Binding a TetR/AcrR family regulator with a minibinder

This site poses a problem of mixed chemistry: nonpolar side chains lie among acids, bases and exposed loop backbone, so a binder must bury greasy surface without stranding polar groups. The target is the TetR/AcrR family transcriptional regulator C-terminal domain-containing protein from Nocardioides. Every structure and binding verdict here is computed, not measured.

Target sequence: MAAVRHRRGDVVAKAVEVLDTYGLADLTMRRLASELDVRPSALYHHFTNKQYLLAAVADELLERSLKPVEDGPWDARLTAAATGLRESLLAWRDGAELVATVHAFGLGAEKVDDHVAVTLEDSGLNEALRRVVTRTVLHYVFGHATAEQTHLQAASAGALESGDDMSWGAGQEFTAGLALVVDGVRARVSTLA

Starting binder: NKLKINQLKFIRPKLYKRASLFIVMLAPITGDDNFESTEEKQDKADKAIDKIVDSLIEEVKKK

Here is the predicted structure of the unmutated complex.
Amino acid sequence: MAAVRHRRGDVVAKAVEVLDTYGLADLTMRRLASELDVRPSALYHHFTNKQYLLAAVADELLERSLKPVEDGPWDARLTAAATGLRESLLAWRDGAELVATVHAFGLGAEKVDDHVAVTLEDSGLNEALRRVVTRTVLHYVFGHATAEQTHLQAASAGALESGDDMSWGAGQEFTAGLALVVDGVRARVSTLA
Amino acid sequence: NKLKINQLKFIRPKLYKRASLFIVMLAPITGDDNFESTEEKQDKADKAIDKIVDSLIEEVKKK
Repeated sequence: MAAVRHRRGDVVAKAVEVLDTYGLADLTMRRLASELDVRPSALYHHFTNKQYLLAAVADELLERSLKPVEDGPWDARLTAAATGLRESLLAWRDGAELVATVHAFGLGAEKVDDHVAVTLEDSGLNEALRRVVTRTVLHYVFGHATAEQTHLQAASAGALESGDDMSWGAGQEFTAGLALVVDGVRARVSTLA
Repeated sequence: NKLKINQLKFIRPKLYKRASLFIVMLAPITGDDNFESTEEKQDKADKAIDKIVDSLIEEVKKK
């Protein structure tokens, strides 16, 4: 009986399943090969090294969960883009840390830059300011989502002191902080008239 | 002591995750970026983390 052959997309899809089921620390080539019922050497045909695999996984998480922003005023679109990115990162176990790390090393996840930056095209900001706003929003989203996932996991593990569970207010806190950022951008736009 | 033990048990997989990411992202700089060597380094880091965390858990239990 011939062995099942896997396409690159099948390997990435299984890697996403392993990530979301067991977490990033358990996403190893040994486990991935076992889950696909292949020898580890079969995976080298698709990925030269683990960096390329992790970059492909980060891109796949975003492809599945990051939705286009609807038309509207630039500031409403910026808010929606940041909110949607947070939801996308939180949809996956360890998704925020994986995506942020891959992005920081320039290995992938660049679509998050365009996802945010496109909202600013009709804001009146020049290119340099649009890059700063984009990075500021991305840093806020990545940092907040990573902290949310960490605190939720710690709470589930009984590792937080009584009364330190931040999960009850995390979405409201994110929205409030994002509004402060967007208010700052709006104020800067107003001074460019 | 239950809280402290739970905190140590929680931090262990977080340390595994951080070590895994750093080893993978730094591998091209060292020139040793194949899957097998990367996972071997991860295994060694995980064992070192376990030794430290297990020792700390035992210290908490003695108190």

The 63-residue binder presents two helices and their connecting loop. Each mutant is compared with the parent sequence, the best design so far, and mutated positions are always the binder's.

1. Adding L21->E, E36->L and E39->M should make predicted binding weaker. In the parent, L21 of helix 1 rests on target L24 and E97, so a glutamate there may meet repulsion. On helix 2, E36 only grazes target Y44, while E39 hydrogen-bonds to the target's M29 backbone and pairs with its R30, which methionine cannot do. The mutant has no reliable placement, so these explanations are inferences.

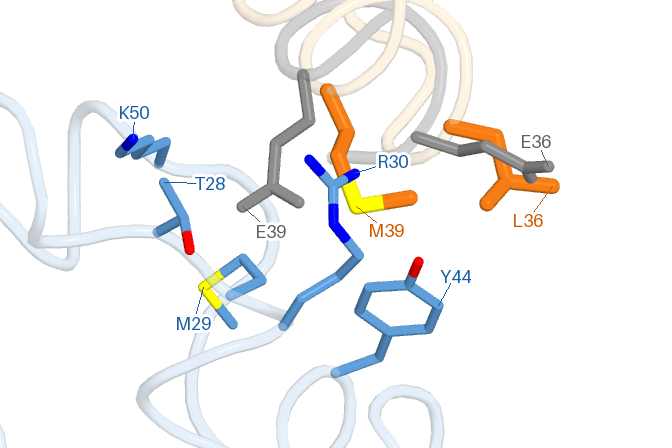
E39->M and E36->L overlaid on the parent's pose near target M29, R30 and Y44, with old side chains gray, new ones orange and target residues blue. Dashes in these pictures mark polar contacts in a single prediction; the text follows the consensus of the predictions, so the two can differ.

2. The F10->Y, V24->E, F35->H variant is predicted to show weaker binding than the parent. F10 covers target Q153, A154, A157 and A159; V24 lies against target K50 and Q51; F35 nestles among target M29, Y44 and F47 through K50. Each replacement is more polar and may be costlier to bury.

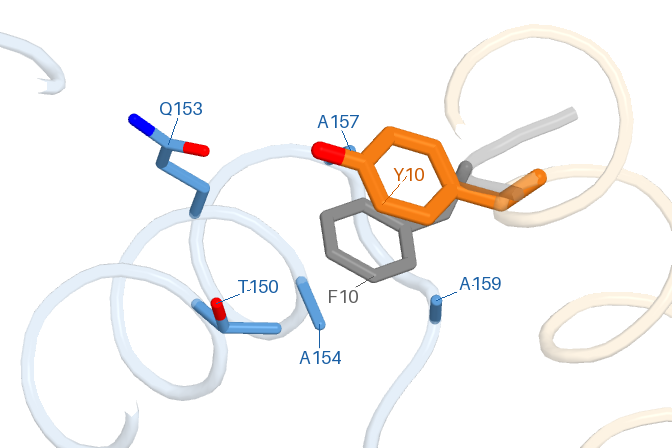
F10->Y beside target Q153, A154, A157 and A159.

3. Our model suggests that L3->V, E39->V and D43->T together hinder recognition of the target. Valine has less reach than L3, which touches target A159, L160 and E161. The other mutations remove both acids that pair with target R30, plausibly leaving it unpartnered.

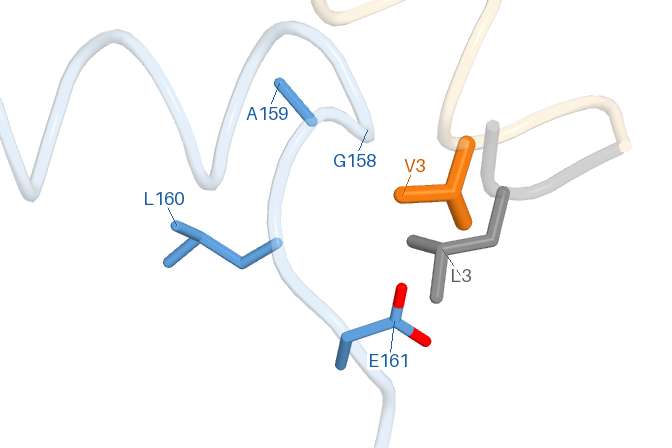
L3->V beside target G158 through E161.

4. Per the model, combining N6->I, D33->S and F35->Y probably impairs recognition. Isoleucine lacks the amide of N6, which hydrogen-bonds to the target's G158 backbone. Serine may fall short of target N49, the partner of D33, and tyrosine brings a hydroxyl that needs accommodating.

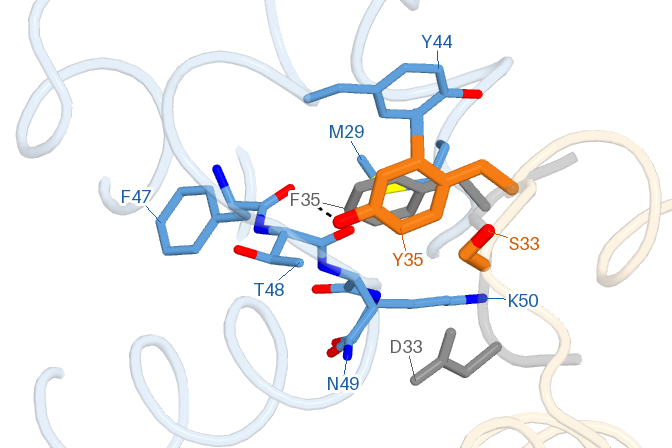
F35->Y and D33->S near target M29, Y44 and N49.

5. Were the binder to take on Q7->N, L21->V and F35->L, the expected result would be a loss of binding. All three side chains shrink, which could withdraw the hydrogen bond from Q7 to the target's A159 backbone and loosen packing around target L24 and Y44.

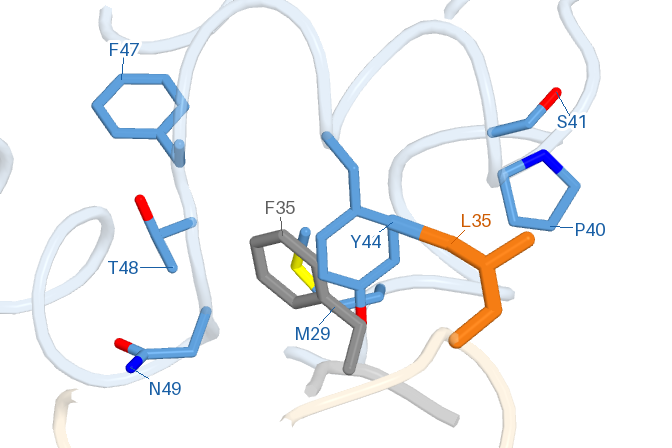
F35->L near target M29, Y44 and F47.

6. Adding E36->V and D43->Q should weaken modelled binding. E36 makes little contact, but neutralizing D43 forfeits a salt bridge to target R30. Valine is also a poorer helix former than glutamate, so either mutation could be responsible.

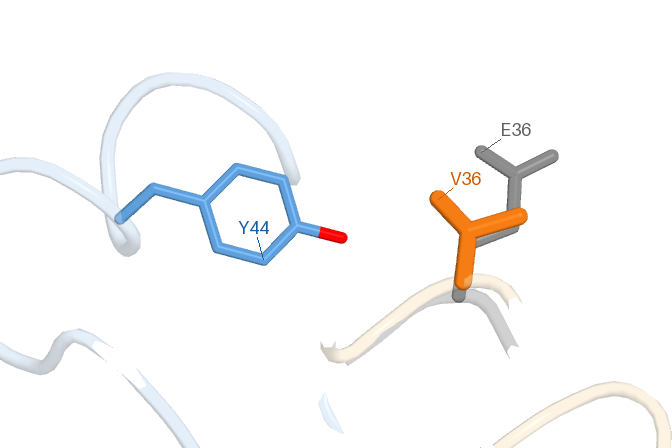
E36->V beside target Y44.

7. The L3->H, N6->Q variant is predicted to bind less well than the parent. Both positions face the target loop from G158 to E161. Histidine is less hydrophobic than leucine, and glutamine's extra methylene may misplace the amide that bonds to target G158.

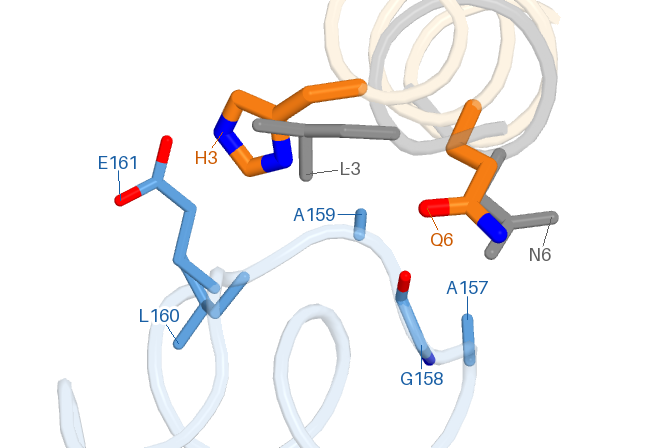
L3->H and N6->Q along target A157 through E161.

8. Our model suggests that F35->L, E36->M and E39->Q hinder recognition. Leucine gives up the flat ring lying against target M29 and Y44, while glutamine keeps the shape of E39 but loses the charge that attracts target R30. The marginal position 36 offers little explanation.

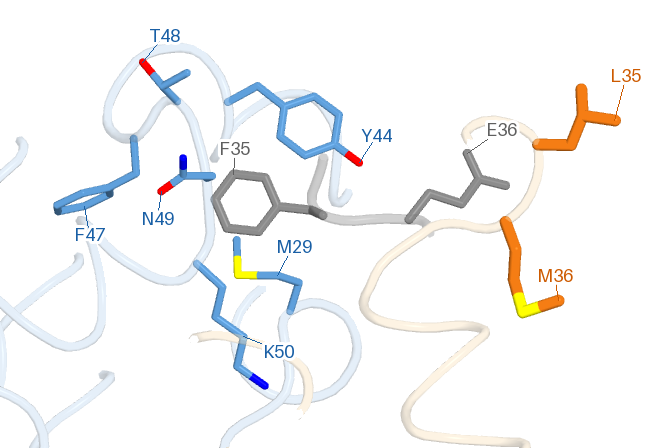
F35->L and E36->M overlaid on the parent's pose near target M29, Y44 and K50.

9. Per the model, F10->W with M25->L probably impairs recognition. Tryptophan may be too bulky for the alanine-rich surface under F10. Flexible M25 reaches target T101, F105 and L107, where branched leucine may fit less well.

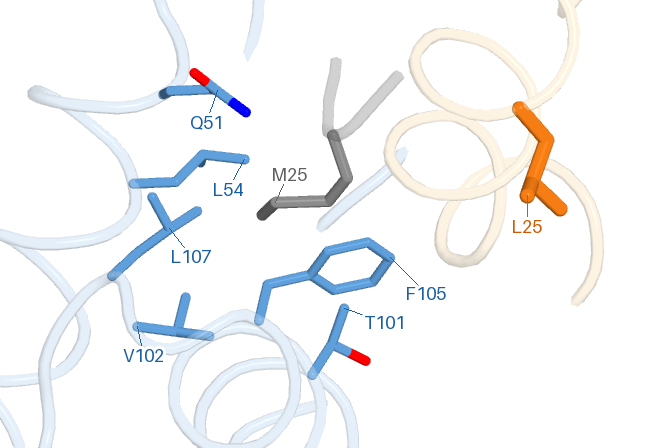
M25->L overlaid on the parent's pose near target T101, F105 and L107.

10. Were the binder to take on N6->Y and E39->Y, we would predict a loss of binding. Both original side chains lie close to target backbone, at G158 and M29 respectively. Large rings may disrupt the hydrogen bonds there, and the E39 salt bridge is no longer possible.

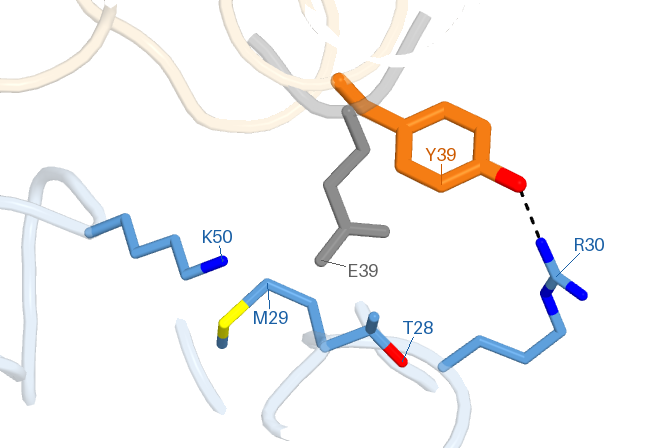
E39->Y near target T28, M29 and R30.

11. Adding P28->H and F35->W should make predicted binding tighter. H28 keeps proline's contact with target Q51 and also reaches L107. W35 retains most of phenylalanine's packing, trades target F47 for L53, and hydrogen-bonds to the target backbone at F47, T48 and N49. Elsewhere, binder D33 meets target T48 and binder Q42 bonds to target K50, while binder V24 loses its backbone bond to target Q51.

A large ring with an NH donor plausibly suits this partly polar pocket, though H28 may share the credit. This mutant becomes the parent sequence.

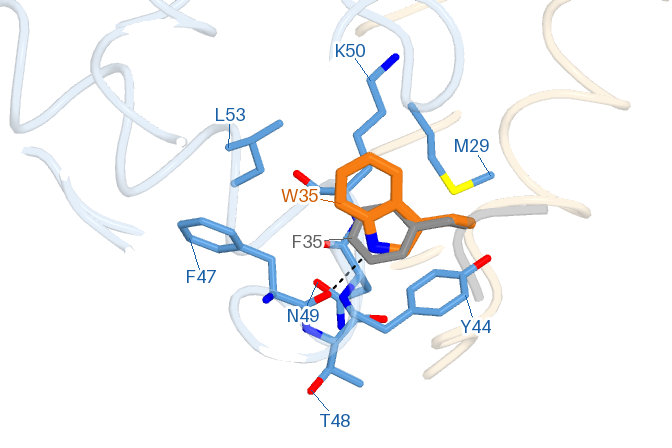
F35->W among target M29, Y44, F47 through K50, and L53.

12. The L21->F, D43->S variant is expected to show weaker binding than the new parent. L21 now touches target T101 as well as L24 and E97, and a rigid ring may crowd that space. Serine gives up the salt bridge to target R30.

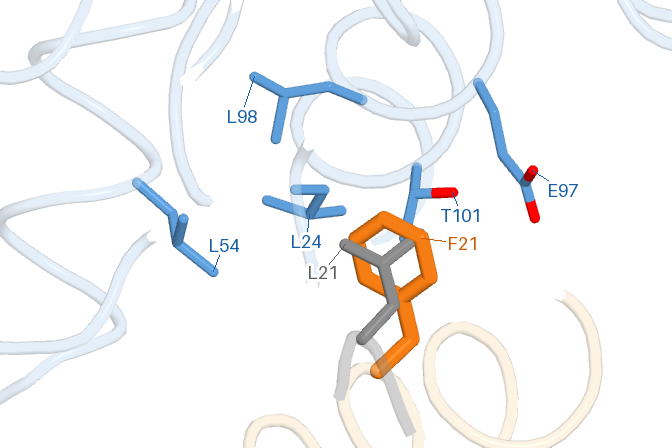
L21->F near target L24, E97 and T101.

13. Our model suggests that K14->P with E39->D hinders recognition. K14 pairs with target E97 and hydrogen-bonds to T150; proline can do neither and may kink helix 1. Aspartate keeps the charge at position 39 but shortens its reach.

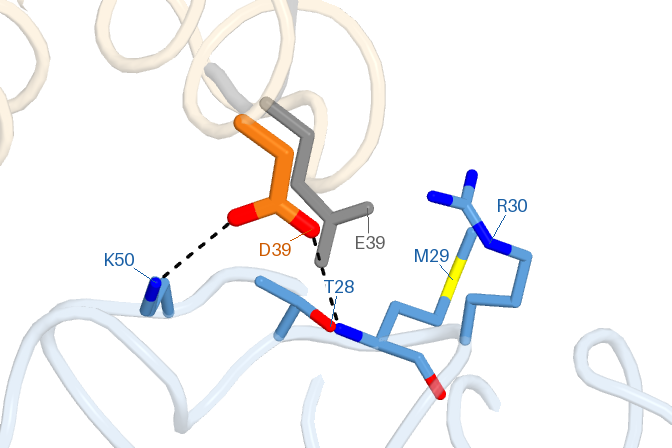
E39->D near target M29, R30 and K50.

14. Per the model, H28->T with E39->W probably impairs recognition severely. Threonine may no longer span target Q51 and L107, and tryptophan puts a bulky neutral ring where an acid met target M29 and R30. No dependable pose emerges to show which matters more.

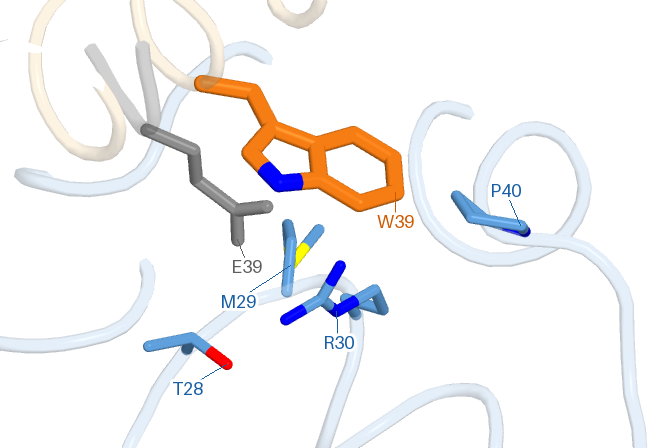
E39->W near target T28, M29 and R30.

15. Were the binder to take on K14->Q and N34->D, the predicted result would be improved binding. Q14 exchanges lysine's links to target E97 and T150 for a hydrogen bond to Q153. Loop position 34 has no lasting target contact before or after, so the contacts do not readily explain the gain. The lysine's salt bridge appears dispensable, and both mutations carry forward.

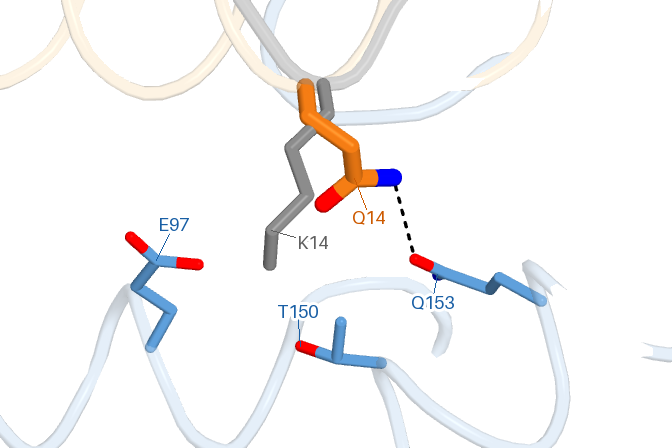
K14->Q near target E97, T150 and Q153.

16. Adding P13->A, D33->N and E58->A should tighten modelled binding. Positions 13 and 58 make no persistent target contact, and N33, like D33, touches target T48 and bonds to N49. The binder's A27 backbone gains a bond to target Q51, while K17 loses packing on target E97 and W35 its bond to target T48. These shifts explain little; removing proline may steady helix 1. All three mutations enter the parent sequence.

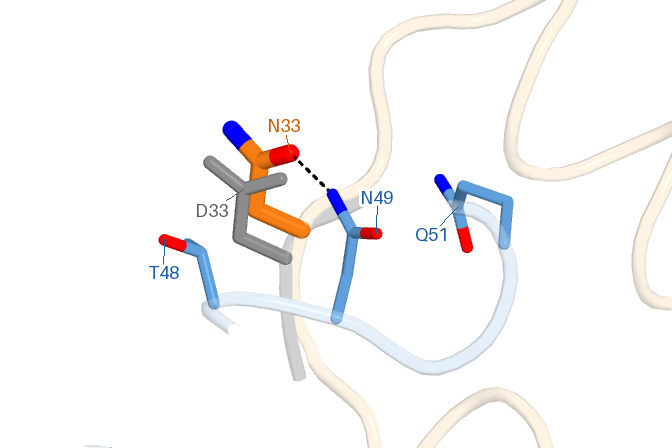
D33->N near target T48, N49 and Q51.

17. The S20->A, E39->D variant is expected to bind about as well as the parent. Position 20 only brushes the target with either residue. D39 keeps the contacts with target T28 and M29, adds a bond to the R30 backbone, and pairs with R30, whereas this parent's E39 pairs with K50. Either acid seems workable here, which points toward proline as the trouble in mutant 13. The parent sequence stays.

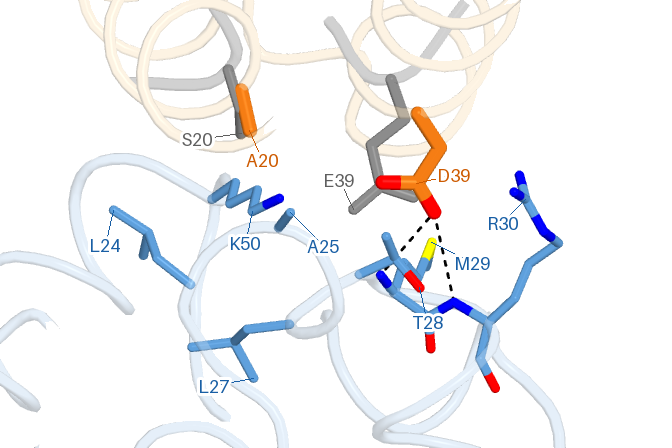
E39->D and S20->A near target A25, M29, R30 and K50.

The best design is mutant 16, carrying P13->A, K14->Q, P28->H, D33->N, N34->D, F35->W and E58->A. It has a confidently modelled interface and is predicted to bind far better than the start.

Final binder: NKLKINQLKFIRAQLYKRASLFIVMLAHITGDNDWESTEEKQDKADKAIDKIVDSLIAEVKKK

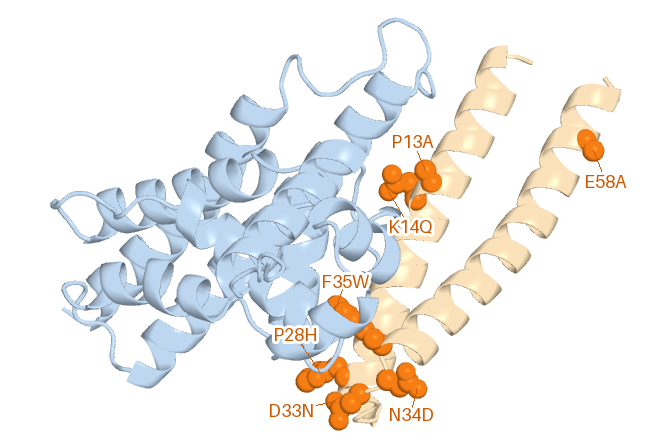
The final complex, with the target pale blue, the binder pale orange and side chains that differ from the start as orange spheres.

What does this target want? Mutations always came in groups, so preferences at single positions remain inferences. Along helix 1, the predictions favor nonpolar L3 and F10 against the target's Q153 to E161 stretch, with amides at 6 and 7 for its backbone and at 14 for Q153. Basic K17 and R18, never varied, meet the acidic patch at target D94 and E97. Hydrophobic L21, F22, V24 and M25 cover the surface formed by target L24, L54, T101 and F105, with H28 reaching target L107.

In the loop and helix 2, the predictions favor N33 beside target N49, tryptophan at 35 between target M29, Y44 and L53, and an acid at 39 near target R30 and K50. They argue against smaller or tyrosine side chains at 35, neutral residues at 39 or 43, acids at 21 or 24, larger rings at 10, and proline within helix 1.